Reshaping a nanobody against a flavodoxin-like protein

Our target is a flavodoxin-like domain-containing protein from Thermoprotei: MGRVRKIVLVTEQGHPLHNHFNKIANRLSKELNVELELKYGDYVFVTQYGDTDDLGLTWLPQMFAELEDGSVVKVLTQPNLTDMGYLDEEKDYKAALEALKPYIQ

Our starting binder is a nanobody, numbered sequentially along its chain: QVKLEESGGGLVQAGGSLRLSCAASGSTLLIGNMGWFRQAPGKEREFVADIIVRNNLIYYADSVKGRFTIYRDNYKNTVYLQMNSLKPEDTAVYYCNAHLRMSADDYWGQGTQVTVSS

Backbone model:
């Protein structure tokens, strides 16, 4: 297994979730001391590496990590809302770190 | 192509209520989410509320916490914003917005004015 080389956020600036995902991606990049790459509208990338629904359709934004061996892993593909239906930056940051845990040691 | 048409704006006293509607027509099968943004005079457009179609996941901006409710009528491709306990700071043009799945395309309505007087 490779170590995290960079965080990759595939997004669109007009999307209502963009700012939430961007905050988390920037925080991960700074705290892990790795590069952050933003890919705008890159549906080829998210179709290859991302989550899809039951019909095989993907969505934006989705966040990934590129490992040193060139492989790509999912980090955060949708928000984990509070019970009241609000975005929770800390909850999603912790979820992203948990997904990265195998690759940061 | 998707067309979004908003309705339901108007003038209301503080503490009052309004319900906005946004009807989607055209190629609606690929809509991934539908929601609302607003823009007050001299301010940037800001997020209000959104529904993700695939799982009906709903989320709100903190500024409308507990006062606004978004919901969707799947049969009519219509999204509603119920706005209760309105404040003068809710005065803005409200825009419906939709993003497609499998595409970077998004669509906007022309906007509907909400004015809350004190």
């Amino acid at each position: 297994m490779g170590r995290v080389r960079k965080i990759v956020l595939v997004t669109e600036q007009g999307h209502p979730l963009h700012n939430h995902f961007n905050k988390i991606a920037n925080r991960l990049s700074k705290e892990l001391n790795v590069e952050l790459e933003l890919k705008y509208g890159d549906y080829v990338f998210v179709t290859q590496y991302g989550d899809t629904d039951d019909l095989g359709l993907t969505w934006l934004p989705q966040m990934f990590a590129e490992l040193e061996d060139g492989s790509v892993v999912k980090v955060l593909t949708q928000p984990n809302l509070t019970d009241m239906g609000y975005l929770d930056e800390e909850k999603d940051y912790k979820a992203a770190l948990e997904a990265l845990k195998p690759y940061i040691q | 192509q998707v067309k979004l048409e908003e309705s339901g704006g108007g003038l209301v006293q503080a503490g009052g209520s309004l319900r906005l509607s946004c009807a989607a027509s055209g190629s609606t099968l690929l809509i991934g989410n539908m929601g609302w943004f607003r823009q007050a005079p001299g301010k940037e457009r800001e997020f209000v509320a959104d529904i993700i179609v695939r799982n009906n996941l709903i989320y709100y901006a903190d500024s409308v916490k507990g006062r606004f409710t978004i919901y969707r009528d799947n049969y009519k491709n219509t999204v509603y914003l119920q706005m209760n306990s309105l404040k003068p700071e809710d005065t803005a043009v409200y825009y419906c917005n939709a993003h497609l799945r499998m595409s970077a395309d998004d669509y906007w309505g022309q906007g509907t004015q909400v004015t809350v007087s004190s």

Every structure and outcome here is a computed prediction, and none has been tested at the bench.

We begin with four replacements in the binder: L57M, I58P, Y59S and L100Y. In CDR2, L57 rests on the target's L81, I58 grazes L81 and G85, and Y59 lies across P16, L17, L81 and L87. L100, in CDR3, just reaches the target's Y43. Benchmarked against the starting design, this variant ranks far lower for predicted binding, so the start remains the current lead. No reliable pose emerges. Losing the broad tyrosine ring may matter, but we cannot separate the four changes.

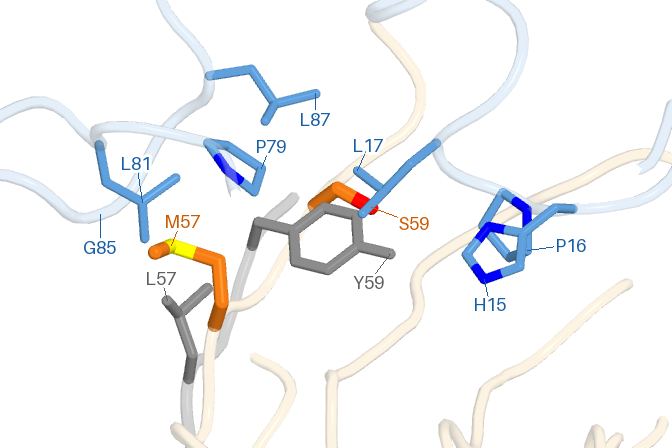
Y59S and L57M near the target's P16, L17 and L81, with old side chains gray, new ones orange and target residues blue. These views use one predicted model apiece and draw its polar contacts as dashes; the discussion ignores those that don't recur across predictions.

Next come I58K, R101N, M102G and A104R. Binder I58 is at the edge of the interface, R101 forms a salt bridge with the target's D53 and touches its L57, M102 leans on target L57 and T58, and A104 skims E12, G41 and Y43. This design is predicted to bind more strongly than the current lead, and we carry all four forward. N101 hydrogen-bonds to D53, G102 makes a backbone-to-backbone hydrogen bond with T58, and R104 forms a salt bridge with E12 while lying against G41 and Y43. K58 stays peripheral. Elsewhere, binder I52 picks up the target's P79, and Y59 lets go of L81. The new charge pair and backbone bond plausibly help, though the credit belongs to the group.

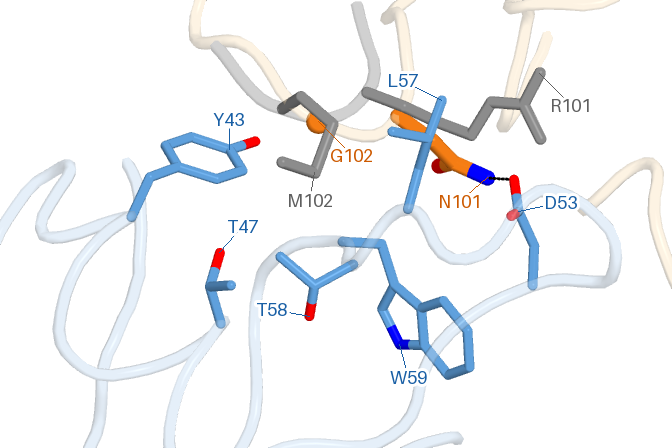
R101N and M102G beside the target's D53, L57 and T58.

Now take L29F, R54N, H99F and N101F. Binder L29, in CDR1, brushes the target's L55, R54 rests on W59 and hydrogen-bonds to Q78, H99 sits against H15, and N101 bonds to D53. Modeled together, these replacements appear to impair binding severely, and we set them aside. There is no trustworthy complex to inspect, but phenylalanine cannot supply the hydrogen bond to D53, and asparagine may be too short to reach Q78.

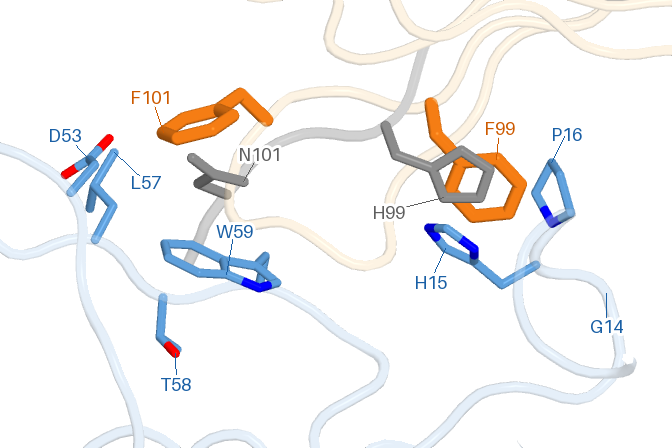
N101F and H99F near the target's H15, D53 and L57.

The following design combines N33Y, L57T, K58Y and R104Y. Binder N33 hydrogen-bonds to the target's H15, binder L57 covers P79 and L81, K58 lightly meets L81, G85 and Y86, and R104 pairs with E12. When we examine predicted binding, the result is a large loss relative to the current lead. The binder finds no settled position. Giving up a positive charge beside E12 and shrinking a hydrophobic contact are both possible causes.

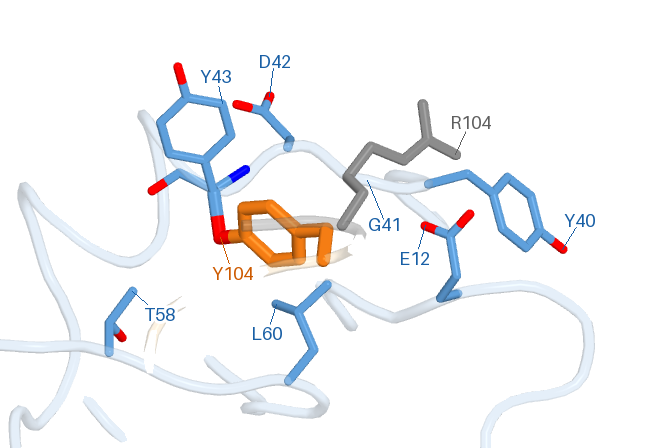
R104Y beside the target's E12, G41 and Y43.

Consider R54Q, H99K, N101L and R104E. The outgoing residues engage, in order, the target's W59 and Q78, its H15, its D53 and L57, and its E12, G41 and Y43. Against the current lead, this variant ranks far lower for predicted binding, with no dependable pose. Glutamate at 104 would face another negative charge at E12, and leucine offers D53 no polar partner, so either could contribute.

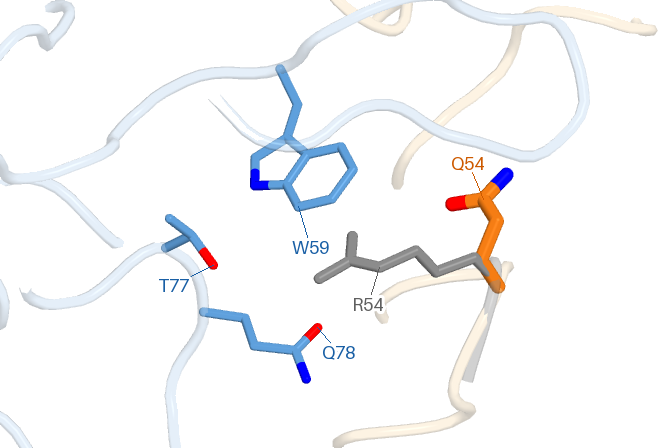
R54Q near the target's W59 and Q78, with the variant laid onto the earlier design's pose.

Here is a single replacement, G102M, at the glycine whose backbone bonds to the target's T58. We expect much weaker binding than from the current lead, and the complex can no longer be placed with confidence. Remember that the starting design accommodated methionine here. The preference for glycine therefore seems to depend on its neighbors: the revised CDR3 may need its flexibility, or its lack of a side chain, to approach T58.

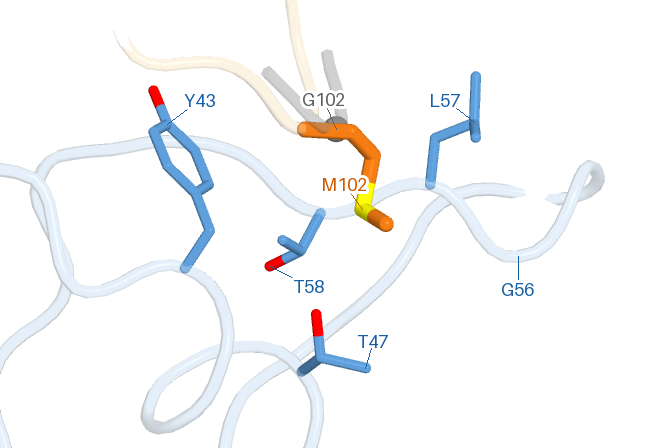
G102M beside the target's L57 and T58.

We turn to D50E, in CDR2, where the binder's aspartate sits against the target's P16. In the model, this appears to impair binding greatly, leaving no convincing pose. The charge is the same and the side chain is just one methylene longer. Binder F37, F47 and Y59 also surround P16, so I would infer that there is little room to spare.

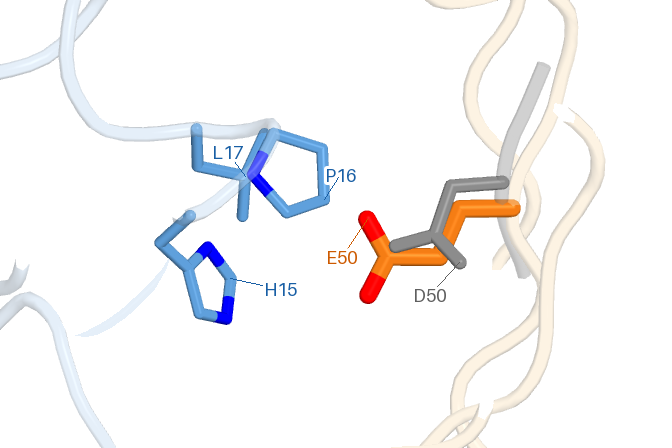
D50E beside the target's H15, P16 and L17.

Back in CDR3, we have S103I and D105S. The backbone of binder S103 hydrogen-bonds to the target's Y43, while D105 has no persistent partner. The predicted result for binding is a gain over the current lead, and both replacements stay. Yet I103 only grazes Y43 in this model, and S105 still makes no lasting contact. The contacts do not explain the gain.

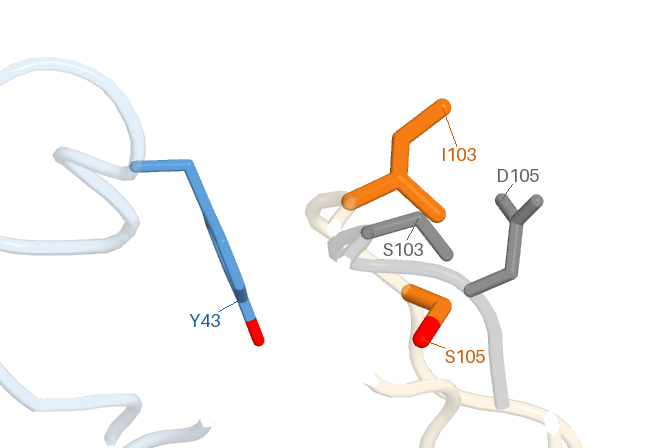
S103I and D105S with the target's Y43.

Our next design carries R54S, G102Y, I103T and R104Y. Binder R54 holds the target's W59 and Q78, G102 bonds to T58, I103 brushes Y43, and R104 pairs with E12. Compared with the current lead, it ranks far lower for predicted binding and has no reliable pose. Two arginines disappear and a bulky ring replaces the glycine, so several likely causes coincide.

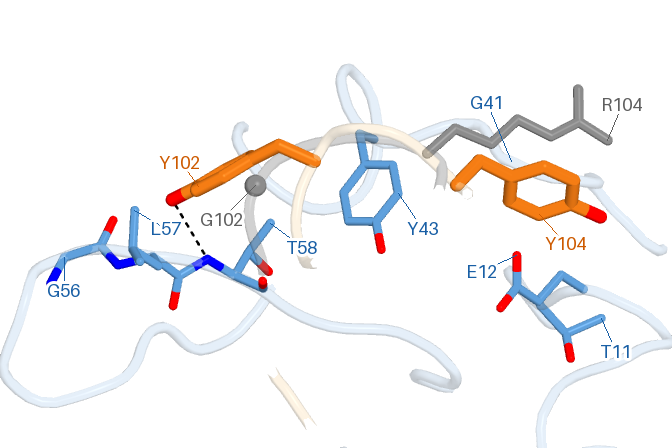
R104Y and G102Y near the target's E12, Y43 and T58.

Now look at L57F alone, where the binder's leucine lies on the target's P79 and L81. This variant is expected to bind more strongly, and it becomes the current lead. The phenylalanine keeps those partners and extends to L87. Nearby, binder Y59 gains contact with the target's Y86, while Y60 and G66 lose theirs. The larger ring probably covers this hydrophobic patch more fully.

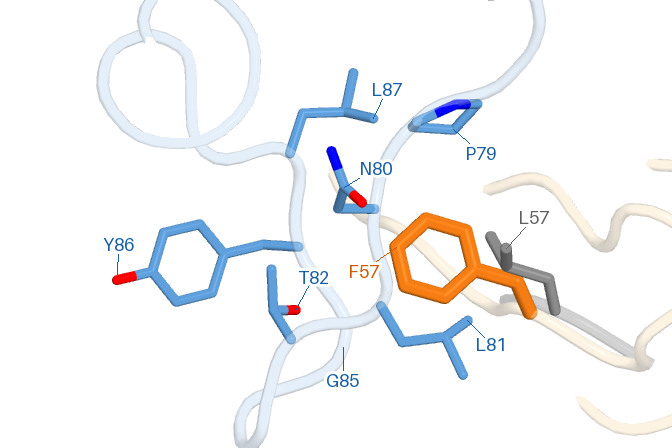
L57F beside the target's P79, L81 and L87.

We move on to N33L, N97V, H99N and L100A. Binder N33 hydrogen-bonds to the target's H15, and H99 rests on that same residue. N97 skims G14 and P16, and L100 skims Y43. As modeled, the set appears to weaken binding sharply, and no clear pose remains. Changing both of these partners of H15 may be responsible, though neither change is tested alone.

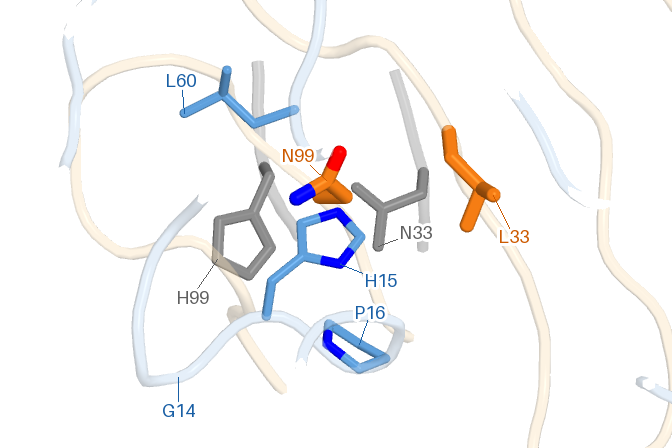
H99N and N33L around the target's H15.

Then comes Y59S by itself, at the tyrosine spanning the target's P16, L17, Y86 and L87. For predicted binding, the result is a heavy loss relative to the current lead, with no credible complex. This time we can assign the effect to one position. Serine keeps a hydroxyl but lacks the ring, which suggests that the broad surface bridging these target segments is what counts.

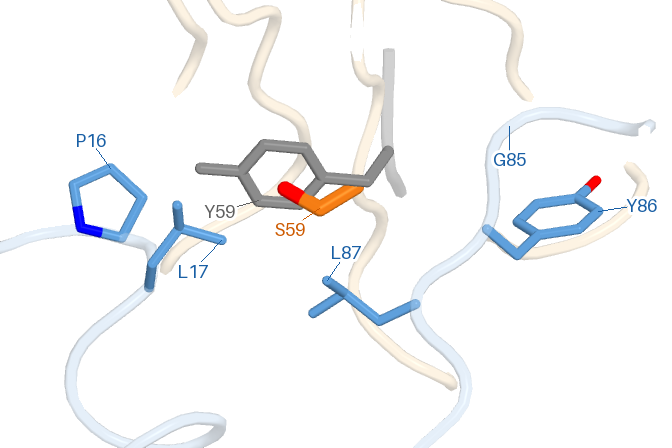
Y59S near the target's P16, L17, Y86 and L87.

Take N97S with G102W. Binder N97 only brushes the target's G14 and P16, while G102 makes the backbone bond to T58. Benchmarked against the current lead, the pair ranks far lower for predicted binding, and its placement is uncertain. A tryptophan crowding the glycine's position would fit what we saw with methionine, although N97S may contribute.

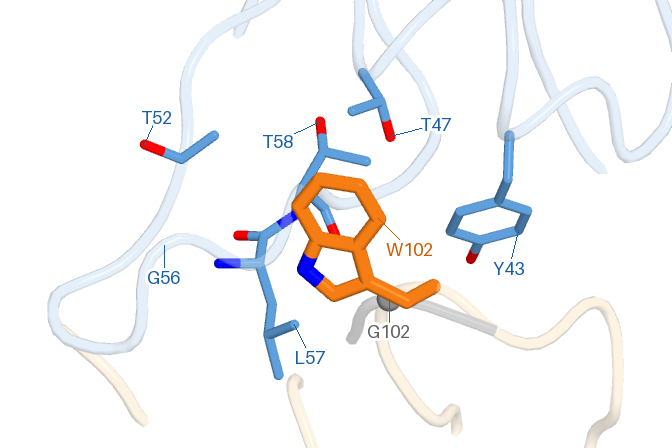
G102W near the target's L57 and T58, with the variant laid onto the earlier design's pose.

Another pairing is D50E with F57L. Binder D50 touches the target's P16, and F57 covers P79, L81 and L87. We expect far weaker binding than from the current lead, and get no dependable pose. Leucine at 57 was workable earlier, whereas D50E was damaging on its own, so the glutamate is the likelier main cause.

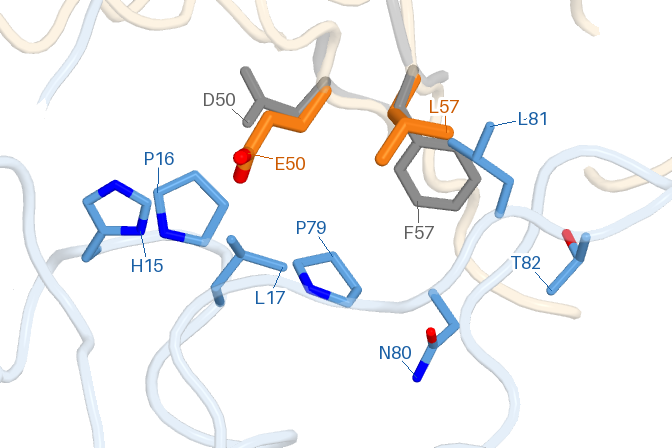
F57L and D50E near the target's P16, P79 and L81, with the variant laid onto the earlier design's pose.

Staying in CDR2, we have R54H and Y59M. Binder R54 lies along the target's D53 and W59 and bonds to Q78, while Y59 spans P16, L17, Y86 and L87. In the model, these appear to impair binding badly, leaving the pose unresolved. Histidine lacks arginine's reach, and methionine, though hydrophobic, has no flat ring. Either might explain it.

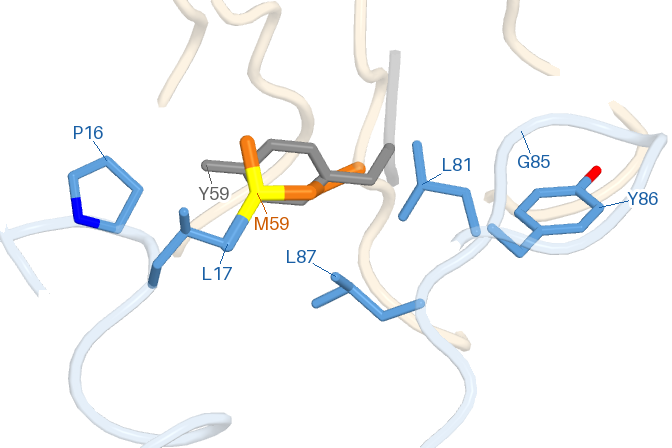
Y59M beside the target's P16, L17, Y86 and L87.

Next, D50E accompanies Y59K, changing two binder residues that both touch the target's P16. The predicted outcome for binding is a large loss relative to the current lead, again without a reliable pose. Lysine would bring a charge to a largely hydrophobic surface, but D50E alone may be enough to account for the result.

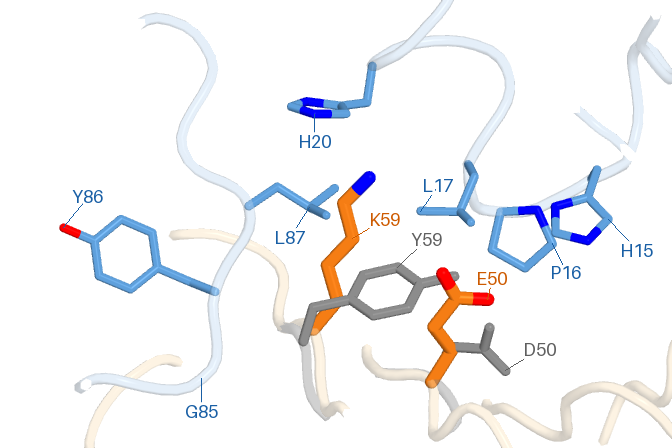
Y59K and D50E near the target's P16 and L17, with the variant laid onto the earlier design's pose.

Over in CDR1 is L29Y, where the binder's leucine just reaches the target's L55. This variant ranks about equally with the current lead for predicted binding, and we keep the leucine. The tyrosine also only grazes L55, and binder Y59 loses its contact with Y86. Position 29 seems too peripheral for the added ring to matter.

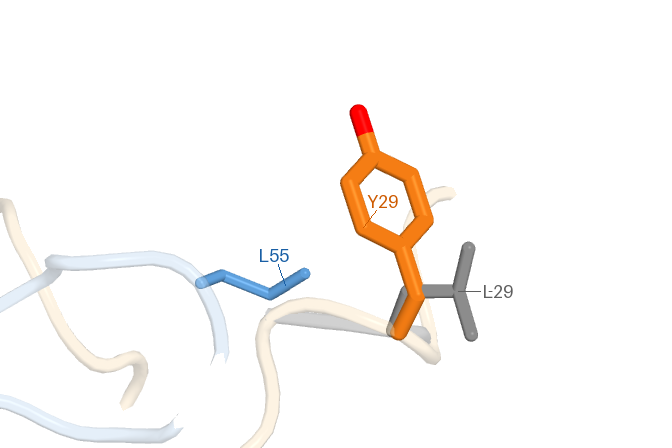
L29Y beside the target's L55.

Now consider N97R and N101H. Binder N97 lightly meets the target's G14 and P16, and N101 hydrogen-bonds to D53. This design is predicted to bind much more weakly than the current lead, and it yields no trustworthy pose. Arginine may crowd the space near P16, or histidine may meet D53 at a poorer angle. Size alone at 101 is a doubtful explanation, since the start had arginine there.

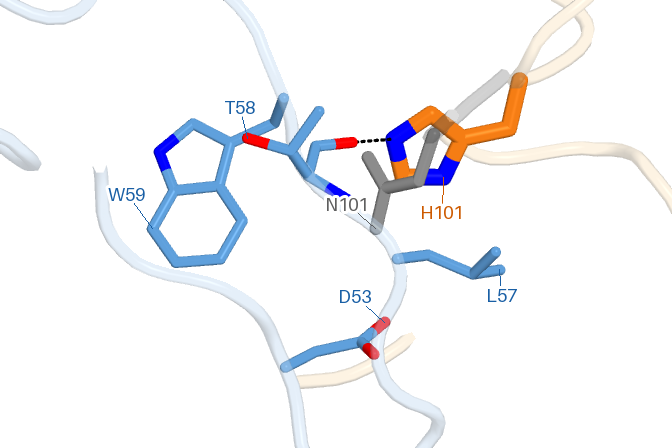
N101H near the target's D53, L57 and T58.

That leaves our best design, which carries L57F, I58K, R101N, M102G, S103I, A104R and D105S: QVKLEESGGGLVQAGGSLRLSCAASGSTLLIGNMGWFRQAPGKEREFVADIIVRNNFKYYADSVKGRFTIYRDNYKNTVYLQMNSLKPEDTAVYYCNAHLNGIRSDYWGQGTQVTVSS

It ranks far above the start for predicted binding, and its modeled interface is confident. In this complex, the backbone of I103 does hydrogen-bond to the target's Y43, as that of S103 did.

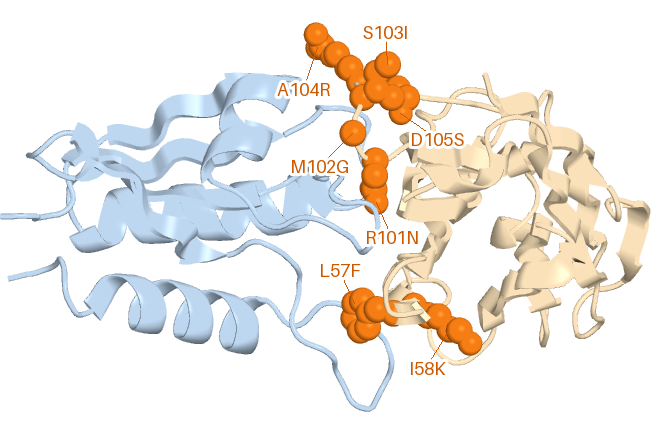
The whole final complex, with the target pale blue, the binder pale orange and side chains that differ from the start as orange spheres.

So what does this target want? The predictions favor aromatic rings at binder positions 57 and 59, with phenylalanine over the target's P79, L81 and L87, and tyrosine across P16, L17, Y86 and L87. Around P16, they favor a short aspartate at 50, alongside framework F37 and F47. In the revised CDR3, they favor glycine at 102, whose backbone meets T58. The preferences at 50, 57, 59 and 102 are each supported by a single replacement.

The polar contacts rest on grouped changes, so hold them more loosely. The favored binder has N33 and H99 at the target's H15, a long R54 reaching W59 and Q78, a hydrogen-bond donor at 101 for D53, and a positive R104 for E12. The predictions argue against lengthening residue 50, removing the ring at 59, adding bulk at 102 in this loop and, less directly, giving up the charge at 104.